Shaping a minibinder for a Chitinibacter cupredoxin domain

The target is a cupredoxin domain-containing protein from Chitinibacter, and the sequence used here may be just one domain of it.

Target sequence: MLRAILLTLTTLIATTVVHAETTALTLTARANGFEPATLNAPAGKAIDLTVVNDSKAAVEFESKPLRQEKVIAPSKSIVIHLKPLAAGEYKFVNEYLEDKVRGVLVVK

The binder is a miniprotein of 65 residues with three helices.

Starting binder sequence: QSESPEEELDRVREQARALFRRLRGAGIPVASFATGIGIPPASRARLLALERRRRELRAEIRALQ

The two are predicted to dock like this:
Amino acid sequence: MLRAILLTLTTLIATTVVHAETTALTLTARANGFEPATLNAPAGKAIDLTVVNDSKAAVEFESKPLRQEKVIAPSKSIVIHLKPLAAGEYKFVNEYLEDKVRGVLVVK
Amino acid sequence: QSESPEEELDRVREQARALFRRLRGAGIPVASFATGIGIPPASRARLLALERRRRELRAEIRALQ
Repeated sequence: MLRAILLTLTTLIATTVVHAETTALTLTARANGFEPATLNAPAGKAIDLTVVNDSKAAVEFESKPLRQEKVIAPSKSIVIHLKPLAAGEYKFVNEYLEDKVRGVLVVK
Repeated sequence: QSESPEEELDRVREQARALFRRLRGAGIPVASFATGIGIPPASRARLLALERRRRELRAEIRALQ
């Protein structure tokens, strides 16, 4: 008398679909300007903006339209996580040098 | 007659920027701006007040959304 109990192990493969629908951008702040001065991103996608302070002074990354105000220590970097943006131009500055160090994020 | 939070934020930003320009014109290095070290006490107090007000206004504006 042989009862074959077939234990069907249903492996629920949780497919973690990591869609890279986030745009990664890098911005370098220097004493004389941002590099690049114009960033481009697609509309409707989240943005991971890395801001690298390549200077001997603190930088205050400041943007009213991005709703961001971040102080970055000399030689440090931060990542700013931005929610999806509508098409438009989003100006930013180094607040300490706003007359000299400016840039724009262009979203299309 | 009353100023909106967004209008006040614009004005406070311009005041902070004008003060940073004056401090740079007075020979104070940009490296002093985040720490306050080497800034005359009255100017440092003004920078801190403007920074606090900007943070408050940004929080108020976020709460309206």

The site on the target spans strands and loops. The strands supply Glu60, Glu62, Arg67, Glu69 and Val93. The loops supply Ala57, Ala58, Lys64 and the stretch of Glu95, Tyr96, Leu97, Glu98, Asp99 and Lys100. The surface is largely acidic, with some basic and nonpolar side chains mixed in.

All structures and effects on binding here are a computer model's estimates, and none has been measured. Each trial alters the current lead, meaning the best design so far, and is compared with it.

Trial 1. What does Arg17→Tyr do in the binder's first helix?

Prediction: The change is predicted to be severely damaging. Arg17 forms salt bridges with the target's Glu62 and Glu95 and rests against Glu95 and Glu98. With tyrosine, the model finds no reliable placement for the binder. Losing a positive charge among these acids may contribute, but there are no new contacts to confirm a cause. The starting design remains the current lead.

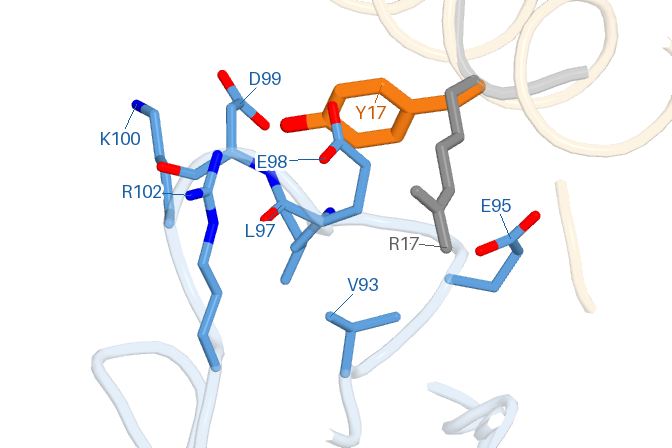
Arg17→Tyr overlaid on the earlier pose near target Glu95 and Glu98, with the old side chain gray, the new one orange and target residues blue. In every panel, a dashed line is a polar contact in that particular model; the text counts only contacts that most of the models share.

Trial 2. How does the binder fare with Arg21→Gly and Arg24→Phe, both in helix 1?

Prediction: Together they are predicted to be very damaging. Arg21 pairs with the target's Glu98 and leans on Asp99. Arg24, though close to the like-charged Lys100, pairs with Asp99, touches Leu97 and hydrogen bonds to the backbone of Tyr96. The variant has no trustworthy pose. Neither replacement can make those polar bonds, and glycine also tends to loosen a helix, so either could be responsible. Both are dropped.

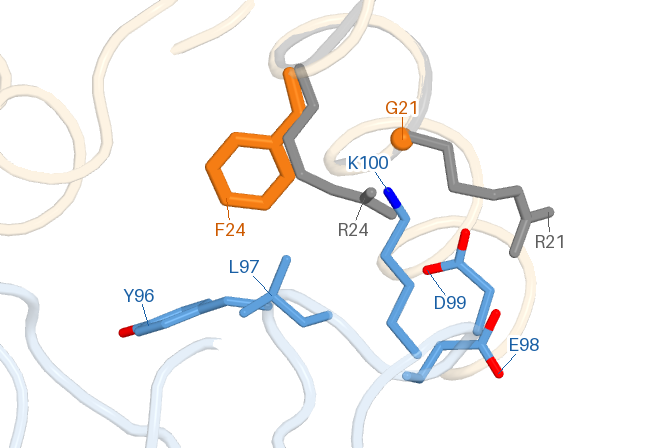
Arg21→Gly and Arg24→Phe overlaid on the earlier pose, beside the target loop from Tyr96 to Lys100.

Trial 3. What follows from Arg54→Lys in helix 3?

Prediction: This change is predicted to be advantageous. Lysine keeps the salt bridges that arginine makes with the target's Glu60, Glu69 and Glu95, and it also settles against Glu69. Elsewhere, binder Arg13 stops resting on target Lys64. A slimmer side chain with a compact charged tip may fit better among these glutamates. The Lys54 design becomes the current lead.

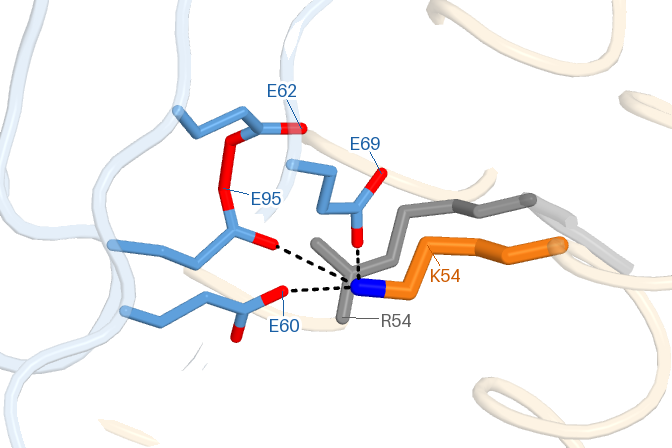
Arg54→Lys among target Glu60, Glu62, Glu69 and Glu95.

Trial 4. What does Arg17→Tyr do with Lys54 in place?

Prediction: It is again predicted to be severely damaging. In this lead, Arg17 pairs with the target's Glu62 and lies against Glu95 and Glu98. The tyrosine variant cannot be placed with confidence, so Lys54 alone does not alter the result of trial 1. The change is set aside.

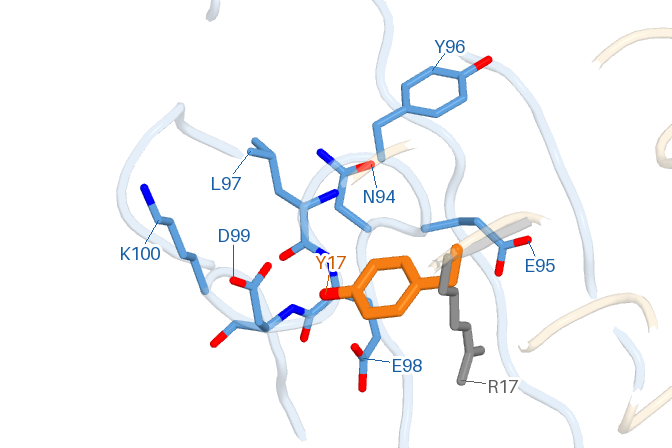
Arg17→Tyr overlaid on the earlier pose, near target Glu95 and Glu98.

Trial 5. What happens with Pro5→Leu in helix 1 and Glu51→Arg in helix 3?

Prediction: The pair is predicted to be advantageous. Position 5 has no lasting contact with the target as either proline or leucine. Glu51 has none either, whereas Arg51 hydrogen bonds to the target's Tyr96. Binder Asp10 loses some close contact with target Lys64. Turning a negative charge positive plausibly suits this acidic site, and leucine might affect the start of the helix, but the trial cannot divide the credit. Both changes join the current lead.

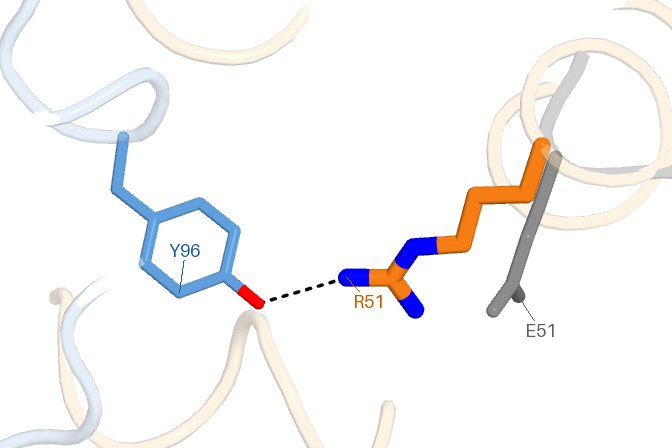
Glu51→Arg beside target Tyr96.

Trial 6. How do Lys54→Val and Arg58→Asn affect helix 3?

Prediction: Their combined effect is predicted to be heavily damaging. In the current lead, Lys54 forms salt bridges with the target's Glu60, Glu62, Glu69 and Glu95, while Arg58 lies against Glu69 and pairs with it. The variant yields no dependable pose. Both replacements are short and neutral, which probably leaves the glutamate cluster short of positive partners. Neither is kept.

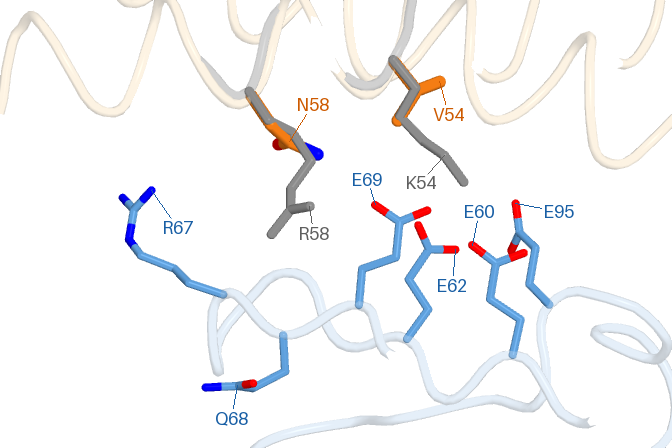
Lys54→Val and Arg58→Asn overlaid on the earlier pose, facing target Glu60, Glu62, Glu69 and Glu95.

Trial 7. What comes of Arg51→Glu with Arg58→Ser, in the same helix?

Prediction: The combination is predicted to be damaging. Position 51 gives up its hydrogen bond to the target's Tyr96 and puts a negative charge near Glu60. Ser58 only grazes Glu69, where arginine makes a salt bridge. Binder Arg13 regains contact with target Lys64. Repulsion at one position and lost attraction at the other are both plausible costs, and the lead keeps both arginines.

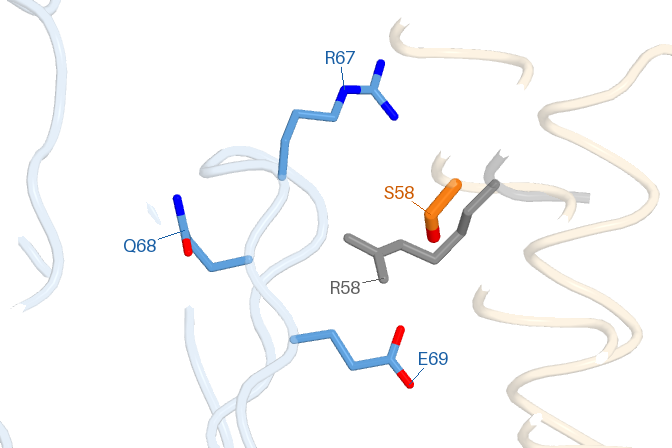
Arg58→Ser near target Arg67, Gln68 and Glu69.

Trial 8. What is the effect of Lys54→Leu?

Prediction: Leucine is predicted to be damaging. It makes no sustained contact with the target, so the lysine's salt bridges to the glutamate cluster vanish. Other binder residues shift: Arg58 gains a pairing with Glu62, Arg17 trades Glu62 for Glu98, and Glu6 pairs with Lys64. These apparently fail to compensate. As a lone change, this points to the value of a positive charge at position 54, and lysine stays.

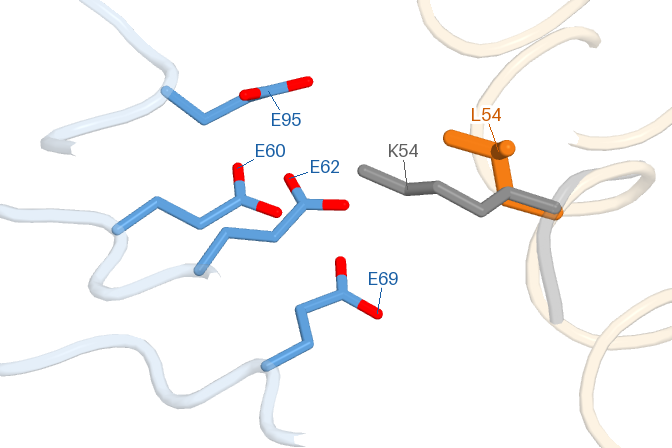
Lys54→Leu amid target Glu60, Glu62, Glu69 and Glu95.

Trial 9. How does Arg24→Trp play out in helix 1?

Prediction: The change is predicted to be severely damaging. Arg24 holds the target loop through the Tyr96 backbone, Leu97 and Asp99, and with tryptophan the binder has no convincing placement. The ring offers nonpolar surface but is bulky and cannot form the salt bridge to Asp99. It is not carried forward.

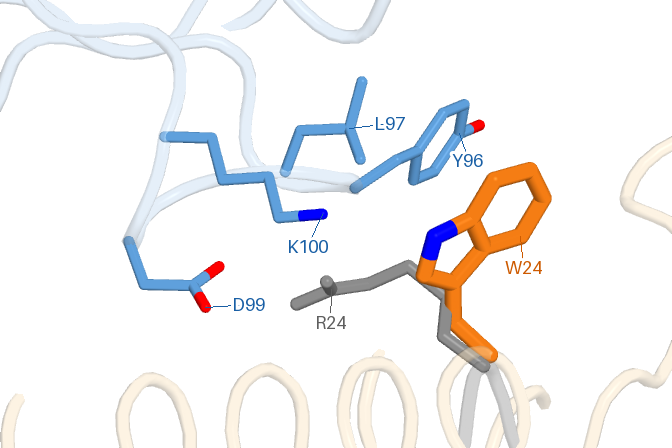
Arg24→Trp overlaid on the earlier pose, by target Tyr96, Leu97, Asp99 and Lys100.

Trial 10. And what of Arg24→Met?

Prediction: Methionine, too, is predicted to be very damaging, and the pose is again unresolved. This side chain is flexible and unbranched like arginine's, so bulk alone is an unlikely explanation. The charged, hydrogen-bonding tip that engages the target's Asp99 and Tyr96 backbone seems to be what matters. Arg24 stays.

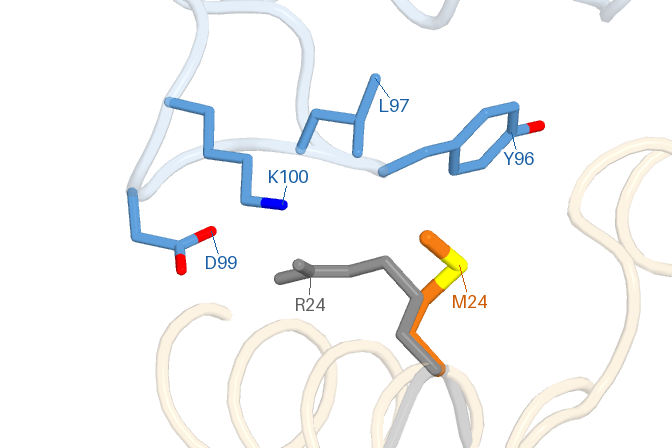
Arg24→Met overlaid on the earlier pose, by target Tyr96, Leu97, Asp99 and Lys100.

Trial 11. What does Glu6→Leu do near the start of helix 1?

Prediction: It is predicted to be damaging. Glu6 only brushes the target's Lys64 and Arg67, and leucine has no persistent contact at all. Those are basic residues, so even a loosely placed negative charge may help. The lead is unchanged.

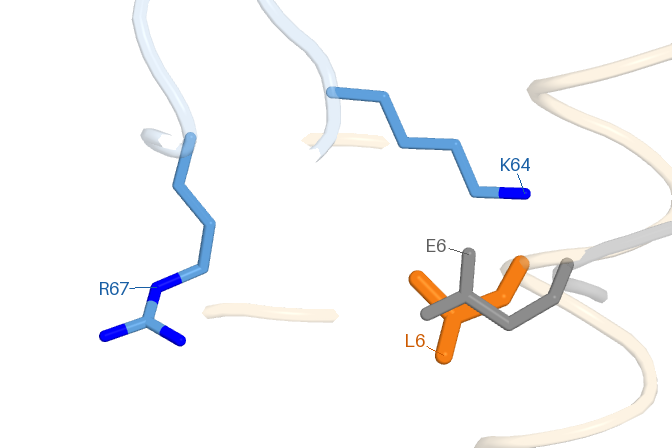
Glu6→Leu near target Lys64 and Arg67.

Trial 12. How does Glu6→Met compare with the current lead?

Prediction: This change is also predicted to be damaging. Methionine makes no regular contact with the target, although binder Gln65 gains a hydrogen bond to target Arg67. With both nonpolar replacements faring worse, the loss of charge is a reasonable suspect, though such faint contacts are thin evidence. Glu6 is retained.

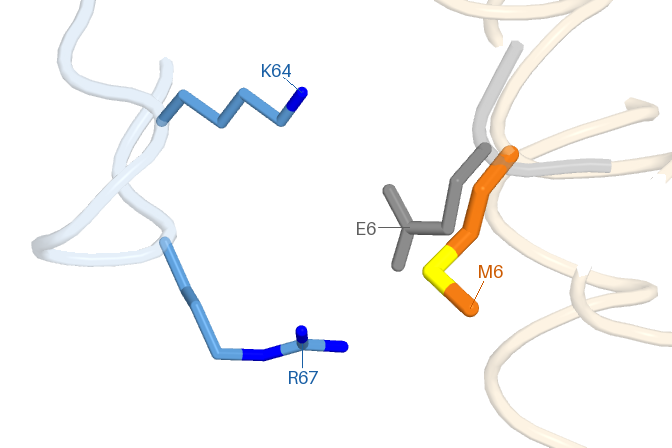
Glu6→Met near target Lys64 and Arg67.

Trial 13. What happens with Val30→Ala in helix 2?

Prediction: The change is predicted to be strongly damaging. Val30 nestles against the target's Ala57, Tyr96 and Leu97, while alanine reaches only Leu97. Removing two methyl groups probably leaves a gap in this nonpolar patch, suggesting that shape matters here alongside charge. Valine stays.

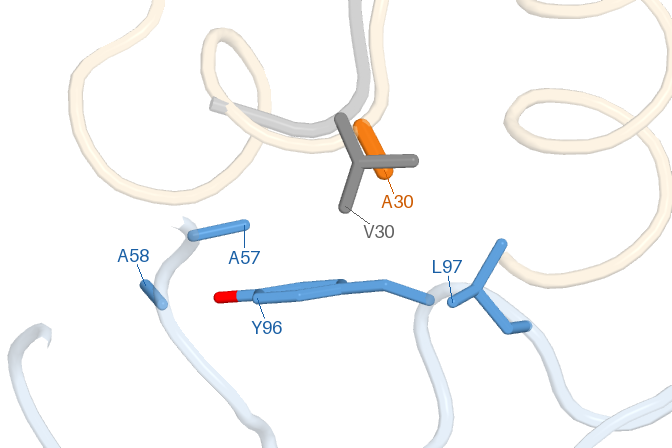
Val30→Ala against target Ala57, Ala58, Tyr96 and Leu97.

Trial 14. What is the result of Asp10→Glu with Arg24→Asp in helix 1?

Prediction: The two together are predicted to be severely damaging. The lead has a salt bridge from Asp10 to the target's Lys64, along with Arg24's hold on the loop, but the variant has no credible pose. Glu10 preserves its charge, whereas Asp24 would bring a negative charge toward target Asp99. Trials 9 and 10 make position 24 the likelier cause, though Glu10 is not tested alone. Both are discarded.

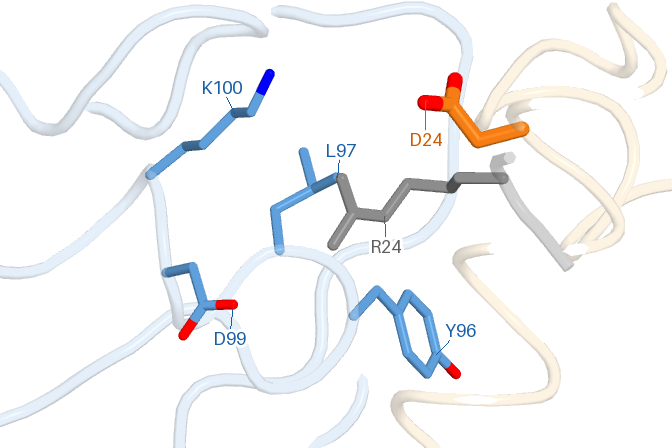
Arg24→Asp beside target Tyr96, Leu97, Asp99 and Lys100.

Trial 15. How does the binder respond to Phe33→Ala in helix 2?

Prediction: Alanine is predicted to be highly damaging. Phe33 lies against the target's Tyr96, and without its ring the model cannot position the binder reliably. The ring probably helps enclose that tyrosine and may also support the binder's own fold. Phe33 is kept.

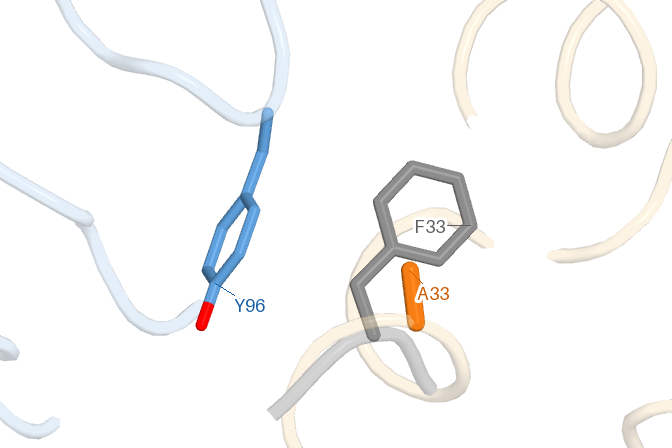
Phe33→Ala overlaid on the earlier pose, next to target Tyr96.

Trial 16. What does Ala34→Val do, one residue along?

Prediction: The change is predicted to be damaging. Valine keeps alanine's contact with the target's Tyr96 and adds one with Ala58, but binder Arg51 loses its hydrogen bond to Tyr96. The branched side chain may crowd the tyrosine, and it is also less suited to a helix. Extra contact need not mean a better design, and Ala34 stays.

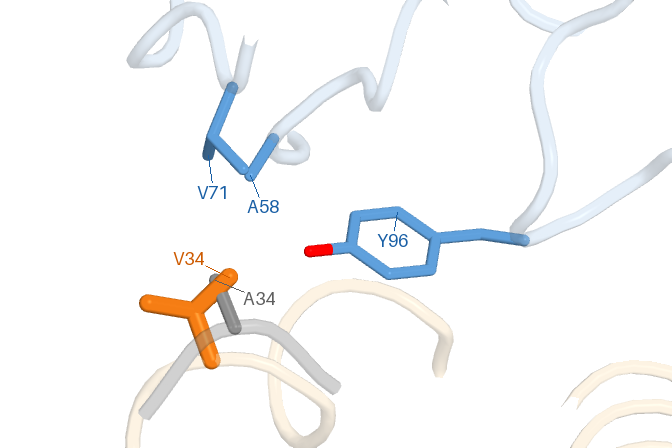
Ala34→Val near target Ala58, Val71 and Tyr96.

Trial 17. What happens when Asp10→Asn accompanies Ala34→Val?

Prediction: This pair is predicted to be severely damaging. Asn10 scarcely reaches the target's Lys64, where aspartate forms a salt bridge. Val34 still touches Tyr96, but the binder loses the Arg51 hydrogen bond to Tyr96 and the Arg17 pairing with Glu62. Since Val34 alone costs less, neutralizing position 10 appears to add to the harm. Neither change is adopted.

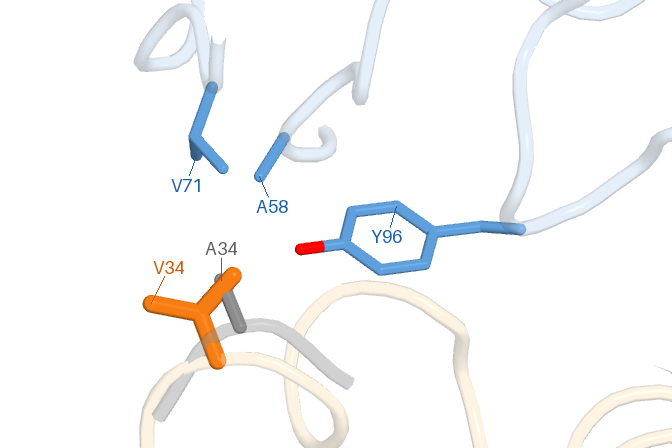
Ala34→Val, made together with Asp10→Asn, near target Ala58, Val71 and Tyr96.

Trial 18. What is the effect of Lys54→Arg in the current lead?

Prediction: Restoring arginine is predicted to be damaging. It pairs with the target's Glu60, Glu69 and Glu95 but misses Glu62, which lysine reaches in this lead. Binder Glu6, Leu9 and Arg13 gain contacts with target Lys64, evidently without making up the difference. As in trial 3, lysine seems the better fit even though the charge is the same, and it stays.

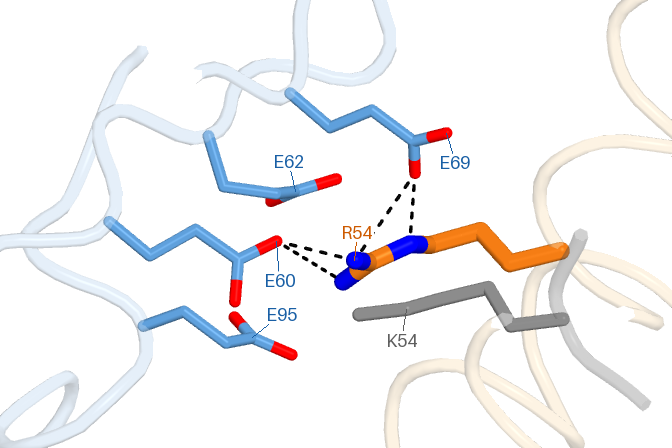
Lys54→Arg among target Glu60, Glu62, Glu69 and Glu95.

Trial 19. What does Arg17→Tyr do with Leu5, Arg51 and Lys54 in place?

Prediction: Here the change is predicted to be advantageous. Tyrosine gives up arginine's salt bridges with the target's Glu62 and Glu95, but it hydrogen bonds to Glu62 and lies against Glu62, Val93, Glu95 and Glu98. Binder Asp10 and Arg13 close in on target Lys64, while Arg13 loses its pairing with Glu62 and Arg51 its hydrogen bond to Tyr96. The broader fit of the ring may explain the gain.

Only Leu5 and Arg51 distinguish this variant from that of trial 4. Perhaps the extra positive charge at position 51 makes Arg17's charge dispensable, but the contacts do not settle the matter. Tyr17 joins the current lead.

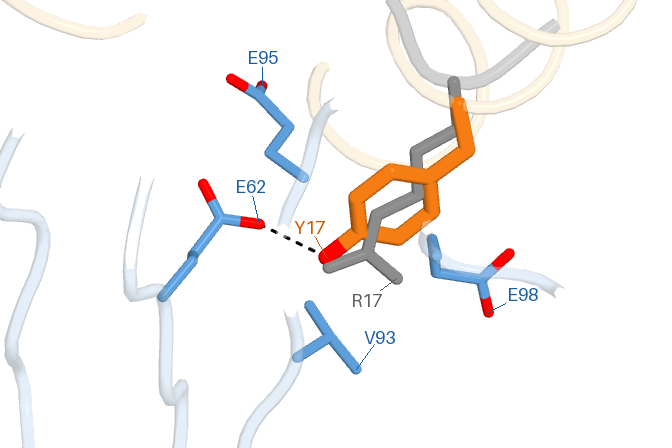
Arg17→Tyr against target Glu62, Val93, Glu95 and Glu98.

The best design overall is that of trial 19, carrying Pro5→Leu, Arg17→Tyr, Glu51→Arg and Arg54→Lys. It is predicted to be far better than the starting binder, and its modelled interface is confident.

Final binder sequence: QSESLEEELDRVREQAYALFRRLRGAGIPVASFATGIGIPPASRARLLALRRRKRELRAEIRALQ

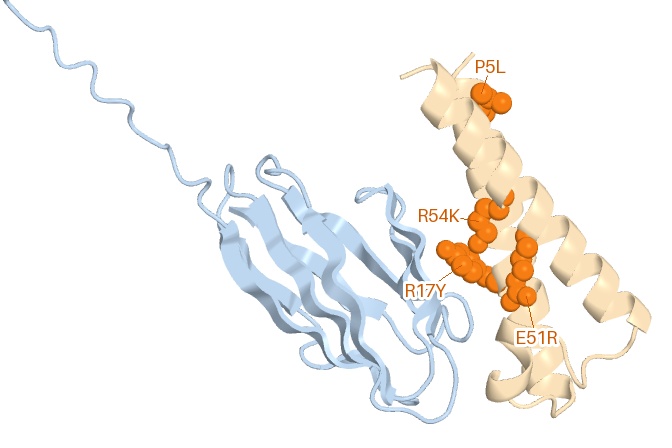
The whole final complex, with the target pale blue, the binder pale orange and the side chains that differ from the start as orange spheres.

For this target, the predictions favor positive side chains facing the acidic residues. Binder position 54 does best as lysine, amid the target's Glu60, Glu62, Glu69 and Glu95. Position 24 favors arginine, which reaches Asp99 and the Tyr96 backbone, and every replacement tried there fares far worse. Arg21 and Arg58 pair with Glu98 and Glu69, though neither is changed alone. Opposite the target's basic Lys64 and Arg67 the preference reverses, and binder Asp10 and Glu6 form salt bridges with them in the final model.

Around the target's Tyr96, the predictions favor a close nonpolar fit from binder Phe20, Val30, Phe33 and a small Ala34, although Phe20 is never varied. Tyrosine at position 17 is favored only in the design that already has Leu5 and Arg51, so a change is best judged in its context. The predictions argue against removing the charge at positions 6, 10, 24 or 54, shrinking Val30 or Phe33, or enlarging Ala34 to valine, and they suggest caution about placing an acid near the target's Glu60 or Asp99.